# Mutations at the interface between an antibody Fv and LAMTOR2

The surface covered by the binder was a largely helical face of the Ragulator complex protein LAMTOR2 homolog from Caenorhabditis elegans. It comprised a helix near the N terminus, a helix near the C terminus and the adjoining loops. All structures and binding effects described here were computed, and experiments would be needed to confirm them.

Target sequence: MLKQKALVDVLGQVNTSGVDGSWLFNKEGLLLAYVGSEQKAVASNVSSALIASVWAALERRANDLKETILVLENGVIGCTLVARTMLLAVKADKSADLGMVRAKLHTLAAYLEQPILSISHDLG

Starting antibody Fv: VH: QVQLQESGPGLVKPSQTLSLTCSFSGFSLSDSLLDFGWIRQPSGKGLEWLAYIYNPGTPNYNPSLKSRLTISKDTSKNQVSLKITSVTAADTAVYFCARIQLFHVQYWGQGTLVTVSS VL: DIQMTQSTSSLSASVGDRVTITCRASQRIFFKLAWYQQKPGKAVKLLIYYALELQSGVPSRFSGSGSGTDYTLTISSLQQEDFATYFCQQGTVSSLTFGQGTKLEIK

The two are predicted to dock like this:
Amino acid sequence: MLKQKALVDVLGQVNTSGVDGSWLFNKEGLLLAYVGSEQKAVASNVSSALIASVWAALERRANDLKETILVLENGVIGCTLVARTMLLAVKADKSADLGMVRAKLHTLAAYLEQPILSISHDLG
Amino acid sequence: QVQLQESGPGLVKPSQTLSLTCSFSGFSLSDSLLDFGWIRQPSGKGLEWLAYIYNPGTPNYNPSLKSRLTISKDTSKNQVSLKITSVTAADTAVYFCARIQLFHVQYWGQGTLVTVSS
Amino acid sequence: DIQMTQSTSSLSASVGDRVTITCRASQRIFFKLAWYQQKPGKAVKLLIYYALELQSGVPSRFSGSGSGTDYTLTISSLQQEDFATYFCQQGTVSSLTFGQGTKLEIK
């Protein structure tokens, strides 16, 4: 069984060098796990809902949406799909290298693929 | 204080099965999203990954050696094991166990030398 | 499989020198690269991950750089304890691939 503590530990591994938030949530925006500052924890469900809405809108217009990059006033959010069912997002400030942010995002998504597929099978 | 300790036979005869065990302390295998694996280094040569296993226990093997390798995890003993069948002199190496997260090796064991000799 | 090449097998330097060690991937690896330090009789040590990130407890004189296929480990002011063999590594869900190693020797 995949526990929230294990997810939080893995998500936290990328929160370095300008990355200050990481989320795992479903396509409806329901948060499964979040790592970031404690004052941002309450806002994480709102952020996942907004990111999921943007994903859904773009997915309708794209043939095979694999990644979105949201450019913010003082940073970026990268988002990608995991196991066809979940969205993974990483937030970084201006100091972070975008190539590295994308590398962290895709590495984390690949790492979580099998654990998330295992949960989907068990829920069935 | 994460610690990894390899245990192996030291000397194995050609055609036999090499068995290695890695014992972990400082964390539990049952409560983590971590990969565990084996890497070897023949004398004076580079590092070669052999296998790793991750939650939920799916093994991944070096394709060139896959037919001879078996990796397993025993969560009750907090151990990961590797077997290599039909060994030859080419399997003589220092064998490292490894704790892997996000596809880089976070912690290495000290290594154990295994010599394949008649 | 992605091949990792460290074209220099051995490098001589003196304490205080700035040293660079290079690693080339056979295709683009998008910062998915780690550097390790190996000394005889000691456990191998992770130095750098994601090509640029300094591992906790590693001295700040170590740094990583590069992109695409070409990556570099830099030691800004070499110390006596830095004489060792250095390996680069890339990893995917299917494989971990190491460079051949670069031995850093005292001049």

Residues were numbered sequentially along each chain. In the starting model, the heavy-chain loops gathered around target Tyr111 and reached across to the N-terminal helix, while the light-chain loops lay against the stretch from target Gly99 to Thr107 and the loop bearing Thr16 and Ser17. Each variant was made from, and compared with, the best design up to that point, called the working design.

## Light-chain E53Q

With light-chain E53Q, predicted affinity for the target worsened sharply. Glu53, in CDR-L2, had formed hydrogen bonds to target Thr16 and Ser17 and a salt bridge with target Lys104. With glutamine there, the binder could not be placed reliably on the target. Glutamine has much the same size as glutamate and can still form hydrogen bonds, so the missing negative charge was the likely cause. The mutation was discarded.

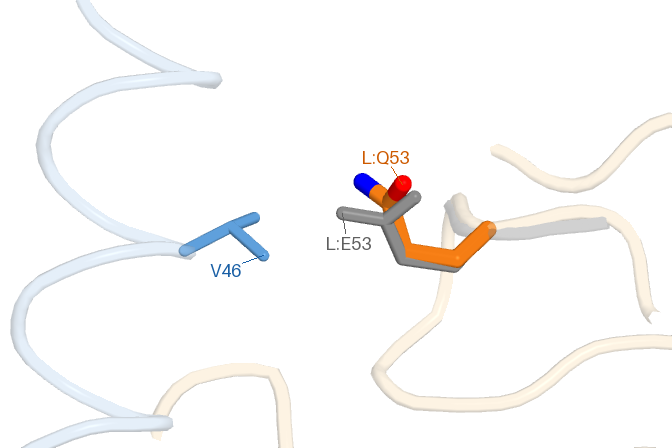
Light-chain E53Q with the old binder laid onto the new pose, showing the old side chain in gray, the new one in orange and target Val46 in blue. In every panel, a dashed line is a polar contact in that particular model; some don't hold up in repeat predictions, and the text doesn't count them.

## Heavy-chain Q101I and Q106S

Introduced into the working design, heavy-chain Q101I and Q106S produced a predicted gain in binding. Both lay in CDR-H3. Gln101 had rested against target Tyr111, and the branched, nonpolar isoleucine kept that contact while also reaching target Gln13. Gln106 had only grazed Gln13, and the shorter serine made no persistent contact. Either mutation could have been responsible, and both were carried forward.

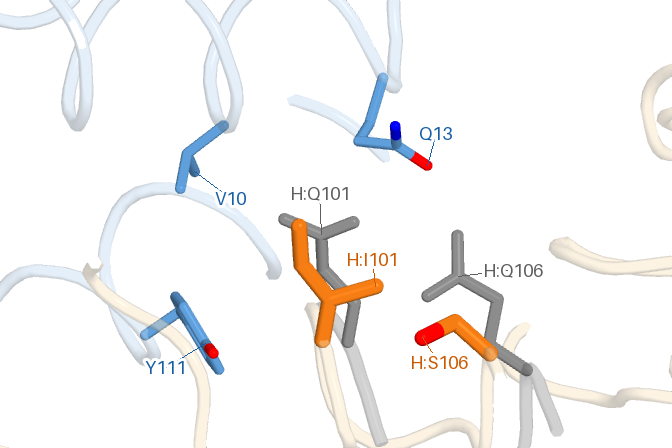
Heavy-chain Q101I and Q106S with target Val10, Gln13 and Tyr111.

## Light-chain F31M

Under light-chain F31M, modelled binding was severely impaired. The ring of Phe31, in CDR-L1, had covered target Gly99, Met100 and Ala103, whereas methionine met only Met100. Farther away, heavy-chain Leu33 lost its backbone hydrogen bond to target Tyr111, and heavy-chain Tyr54 parted from target Gln114. In this setting the flat ring may have helped to seat the whole Fv. The working design was unchanged.

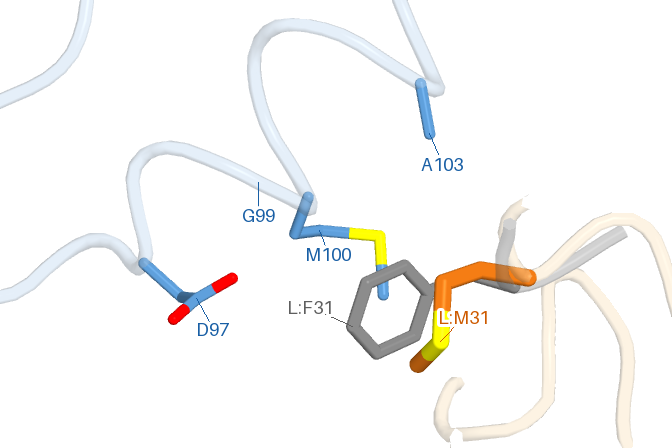
Light-chain F31M with target Asp97, Gly99, Met100 and Ala103.

## Heavy-chain N55Y

The binder bearing heavy-chain N55Y was predicted to engage the target more tightly than the working design did. Asn55, in CDR-H2, had scarcely reached target Gln114 and Pro115. Tyrosine lay against target Leu2 and Pro115 and formed a hydrogen bond to the backbone of Met1, suggesting that a large aromatic side chain could bridge the target's two terminal regions. Heavy-chain Asp35 also gained a hydrogen bond to target Tyr111, although heavy-chain Leu33 and Leu102 gave up some packing. The mutation was retained.

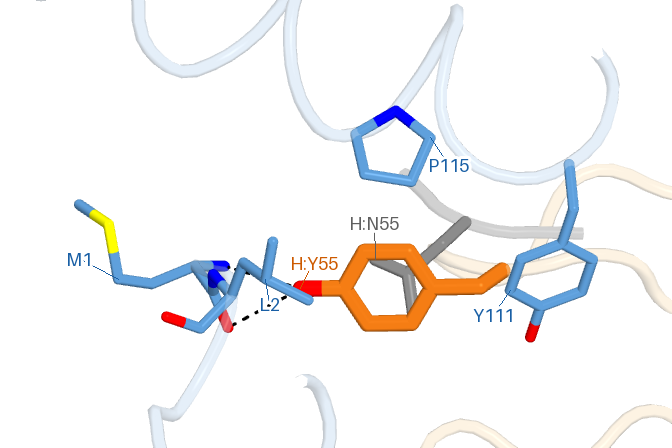
Heavy-chain N55Y with target Met1, Leu2, Tyr111 and Pro115.

## Light-chain F31Q and E53Q

Our calculations indicated that light-chain F31Q and E53Q together strongly disfavored complex formation. Phe31 by then rested only on target Gly99, while Glu53 still held target Thr16, Ser17 and Lys104. The variant yielded no trustworthy binding geometry. Because E53Q alone had done similar damage, loss of the charge was probably sufficient, and the effect of F31Q could not be judged. Neither mutation was kept.

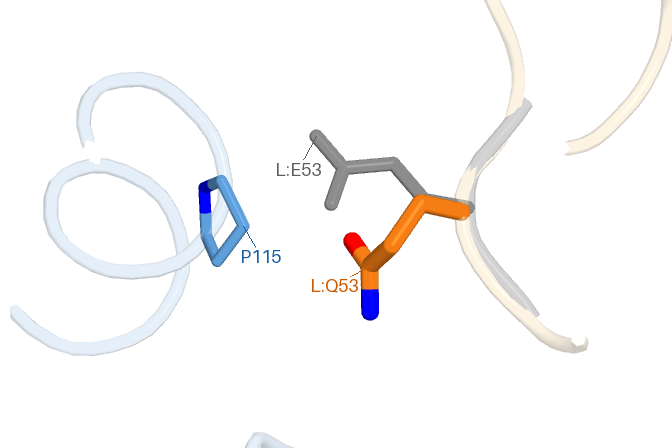
Light-chain E53Q with target Pro115, the old binder laid onto the new pose.

## Heavy-chain I101Q

The heavy-chain I101Q form of the binder was expected to grip the target about as tightly as the working design. The restored glutamine lay against target Gln13, as isoleucine had, and added a hydrogen bond to it, while contacts around target Tyr111 were both gained and lost. Isoleucine thus appeared dispensable here, so the earlier gain may have come from heavy-chain Q106S or depended on the earlier background. The working design kept Ile101.

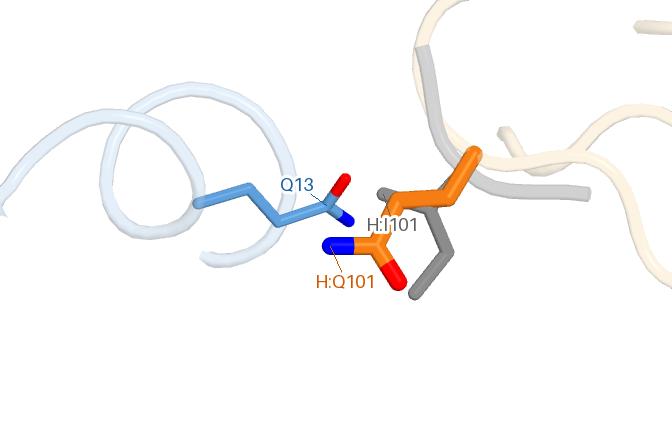
Heavy-chain I101Q with target Gln13.

## Heavy-chain D31T and Y54L with light-chain F30Y

With heavy-chain D31T and Y54L and light-chain F30Y, predicted affinity was roughly maintained. Heavy-chain Tyr54 had leaned on target Tyr111 and formed a hydrogen bond to its backbone, but leucine only brushed that residue. The other mutated positions were peripheral before and after. New packing by heavy-chain Leu33 and Tyr55 along the target's N-terminal helix may have offset the lost interactions, which included hydrogen bonds from those same residues. The variant was set aside.

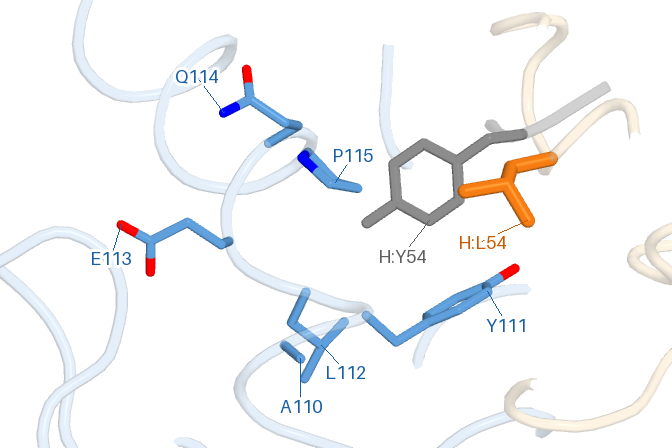
Heavy-chain Y54L with the target segment from Ala110 to Pro115.

## Heavy-chain L33V and Y55W with light-chain F31M

Introduced together, heavy-chain L33V and Y55W and light-chain F31M produced a gain in computed binding. In CDR-H1, Leu33 had contacted target Leu2, Ala6, Val10 and Tyr111, whereas the smaller valine settled on Ala6, Asp9 and Val10 and lacked the backbone hydrogen bond to Tyr111. Trp55 lost the tyrosine's hydrogen bond to target Met1 but spread over Leu2, Ala6, Val10, Tyr111 and Pro115. The broad indole plausibly took over nonpolar surface that the leucine had vacated.

Light-chain Met31 preserved the contact with target Gly99. This previously harmful mutation may have cost less once Phe31 covered less of the target, or its cost may have been outweighed. No single mutation could be credited, and all three entered the working design.

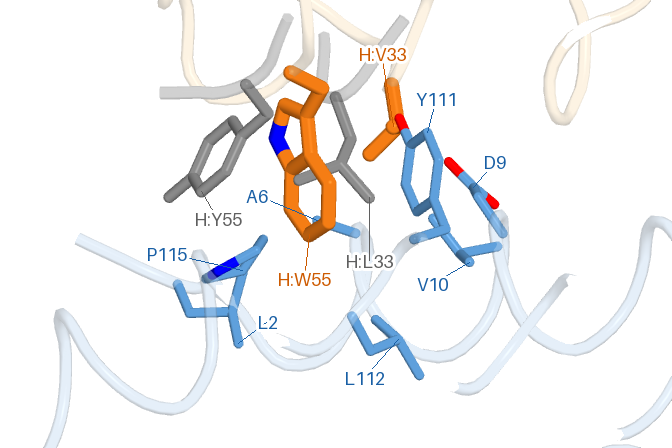
Heavy-chain Y55W and L33V with target residues including Leu2, Ala6, Asp9, Val10, Tyr111 and Pro115.

## Heavy-chain V33Y and Y54L

Under heavy-chain V33Y and Y54L, predicted binding was essentially preserved. Tyr33 left target Ala6, kept Asp9 and Val10, and extended to Gln13 and Tyr111. Leu54 still lay against target Tyr111, but without the hydrogen bond to its backbone or the contacts with Gln114 and Pro115. Added bulk at one position may have balanced reduced bulk at the other. Neither mutation was adopted.

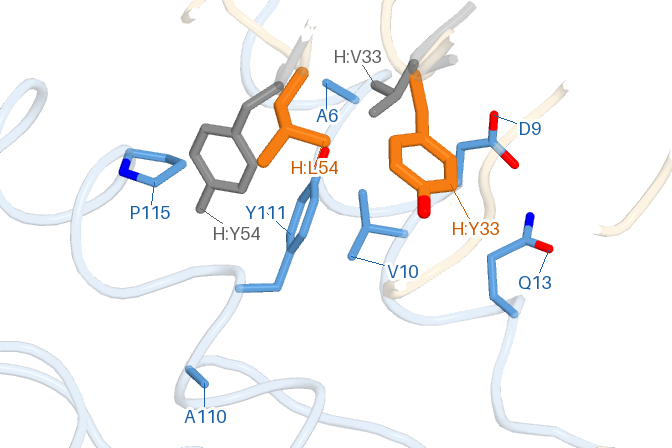
Heavy-chain V33Y and Y54L with target residues including Asp9, Val10, Gln13, Tyr111 and Pro115.

## Heavy-chain I101Q with light-chain F30E

The binder bearing heavy-chain I101Q and light-chain F30E was predicted to engage the target slightly more tightly than the working design did. Ile101 had packed against target Gln13, which glutamine now only skimmed. Light-chain residue 30 stayed at the rim, with phenylalanine close to target Ala103 and glutamate close to Gly99 and Ala103. These contacts did not explain the small gain. Both mutations were carried forward.

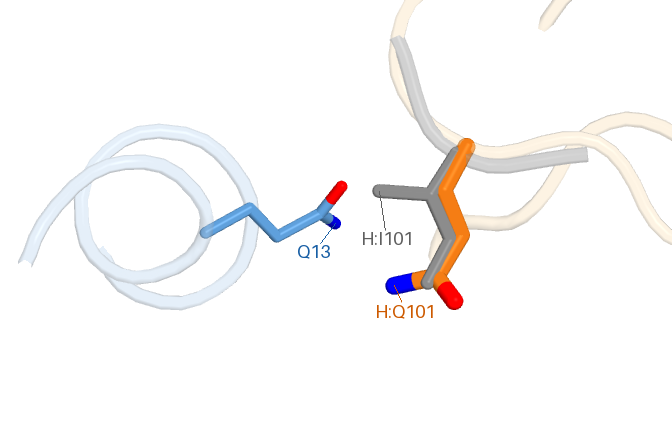
Heavy-chain I101Q with target Gln13.

## Heavy-chain V33T, D35L and Q101T

Our calculations indicated that heavy-chain V33T, D35L and Q101T were, together, about neutral toward complex formation. Thr33, similar in shape to valine, kept target Ala6 and Val10 and added a hydrogen bond to Asp9 and a backbone hydrogen bond to Tyr111. Leu35 remained against Tyr111 but could not reproduce the aspartate's hydrogen bond, and residue 101 stayed marginal. The polar gains may have compensated for this loss and for reduced packing nearby. The working design stood.

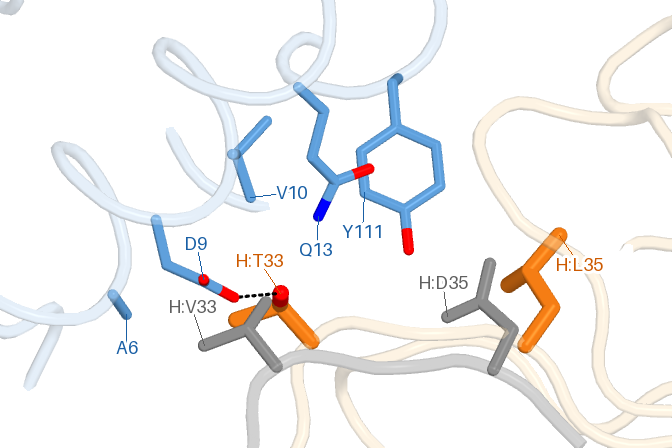
Heavy-chain V33T and D35L with target Ala6, Asp9, Val10, Gln13 and Tyr111.

## Heavy-chain Y54L and P56T

The form carrying heavy-chain Y54L and P56T was modelled as gripping the target about as tightly as the working design. Leucine gave up the hydrogen bond and packing that Tyr54 had made around target Tyr111 and Pro115, leaving a faint contact with Tyr111. Neither proline nor threonine at position 56 engaged the target consistently. Tyr54 therefore seemed to contribute less than its contacts implied. The pair was not retained.

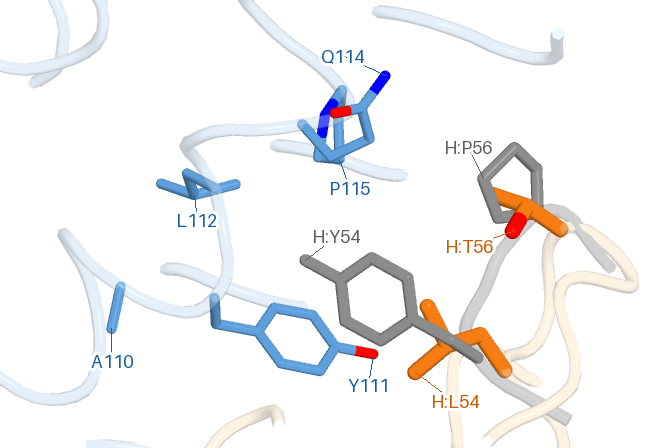
Heavy-chain Y54L and P56T with target Ala110, Tyr111, Leu112, Gln114 and Pro115.

## Heavy-chain D35M and Y54S

With heavy-chain D35M and Y54S, computed affinity stayed about level. Met35 lay against target Tyr111 without the aspartate's hydrogen bond, and the small Ser54 hardly reached that residue. Heavy-chain Val33 and Trp55 gained backbone hydrogen bonds to Tyr111, which suggested that its polar needs could be met in more than one way. The working design was again unchanged.

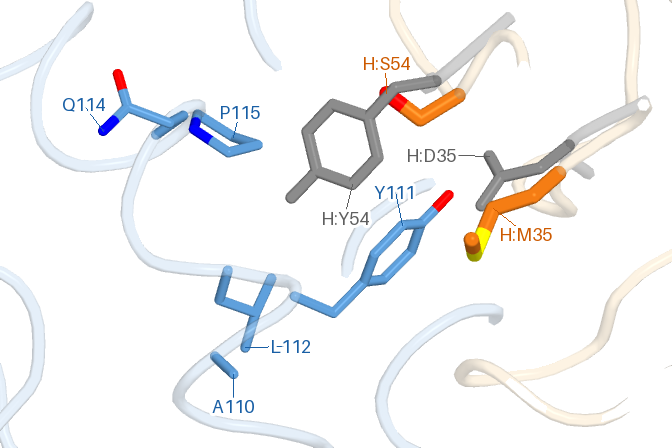
Heavy-chain Y54S and D35M with target Ala110, Tyr111, Leu112, Gln114 and Pro115.

## Heavy-chain Y54L, L102H and F103L

Introduced into the working design, heavy-chain Y54L, L102H and F103L produced a predicted loss in binding. In CDR-H3, Leu102 had nestled among target Gln13, Leu108 and Tyr111. Histidine reached target Val14 and formed hydrogen bonds to Gln13 and the backbone of Val10, but left Tyr111. Phe103 had covered target Thr107, Ala110 and Tyr111, whereas leucine merely grazed Thr107. Leu54 again drew back from Tyr111.

Since Y54L had been tolerated in other combinations, the loss probably arose from reduced nonpolar packing by CDR-H3, although its two mutations could not be separated. The variant was discarded.

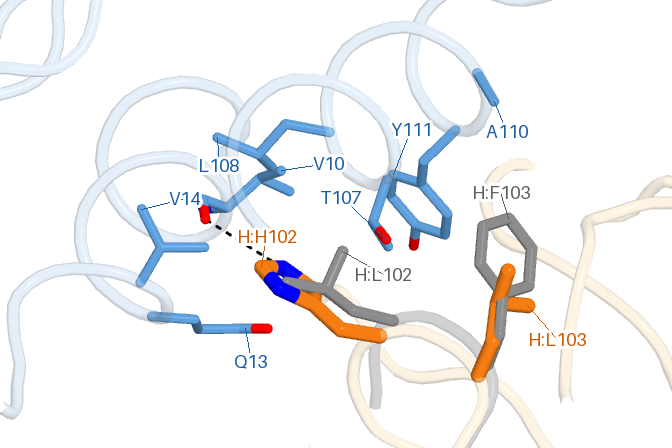
Heavy-chain L102H and F103L with target Val10, Gln13, Val14, Thr107, Leu108, Ala110 and Tyr111.

## Heavy-chain V33T

Under heavy-chain V33T alone, predicted binding was largely preserved. Threonine kept target Ala6 and Asp9, lost Val10 and gained a backbone hydrogen bond to Tyr111, while heavy-chain Phe103 slipped off target Ala110. This mixed polar and nonpolar patch appeared to accept a hydroxyl in place of a methyl group. Valine was kept.

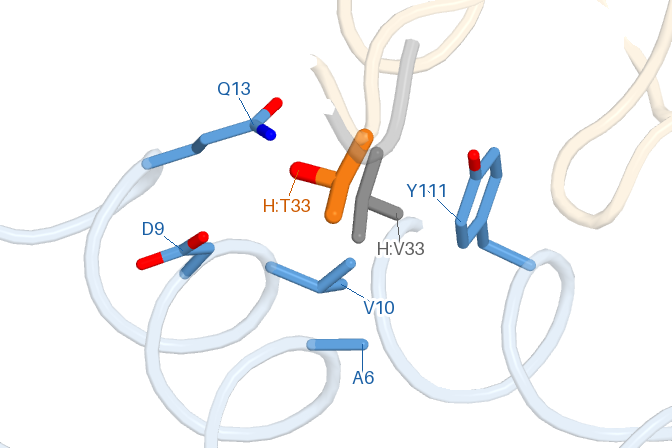
Heavy-chain V33T with target Ala6, Asp9, Val10, Gln13 and Tyr111.

## The resulting design and the target's preferences

The best design overall carried heavy-chain L33V, N55W and Q106S and light-chain F30E and F31M, with heavy-chain residue 101 returned to glutamine. It was predicted to bind far better than the starting Fv, and its interface was modelled with confidence.

Final sequence: VH: QVQLQESGPGLVKPSQTLSLTCSFSGFSLSDSVLDFGWIRQPSGKGLEWLAYIYWPGTPNYNPSLKSRLTISKDTSKNQVSLKITSVTAADTAVYFCARIQLFHVSYWGQGTLVTVSS VL: DIQMTQSTSSLSASVGDRVTITCRASQRIEMKLAWYQQKPGKAVKLLIYYALELQSGVPSRFSGSGSGTDYTLTISSLQQEDFATYFCQQGTVSSLTFGQGTKLEIK

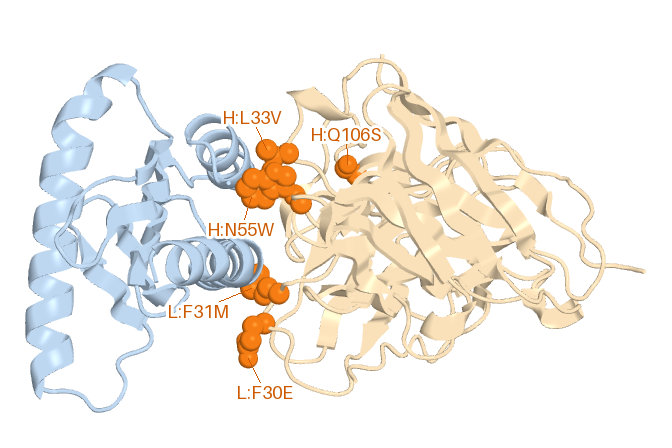
The final complex, with the target in pale blue, the binder in pale orange and the side chains that differ from the start as orange spheres.

The predictions favored a binder that combined a charged anchor with nonpolar packing around target Tyr111. The anchor was light-chain Glu53, facing target Lys104, Thr16 and Ser17. The packing came from heavy-chain Leu102 and Phe103 on the C-terminal helix, and from a large aromatic residue at heavy-chain position 55 spanning target Leu2 and Pro115. In the best design this was tryptophan, accompanied by valine at heavy-chain position 33.

Heavy-chain positions 33, 35, 54 and 101 accepted varied side chains, at least in the combinations examined, and extra hydrogen bonds did not reliably improve predicted binding. The calculations argued against neutralizing light-chain Glu53, and against pairing a polar residue at heavy-chain position 102 with a smaller one at 103. They also advised caution in removing the ring at light-chain position 31 wherever it covered target Gly99, Met100 and Ala103 together.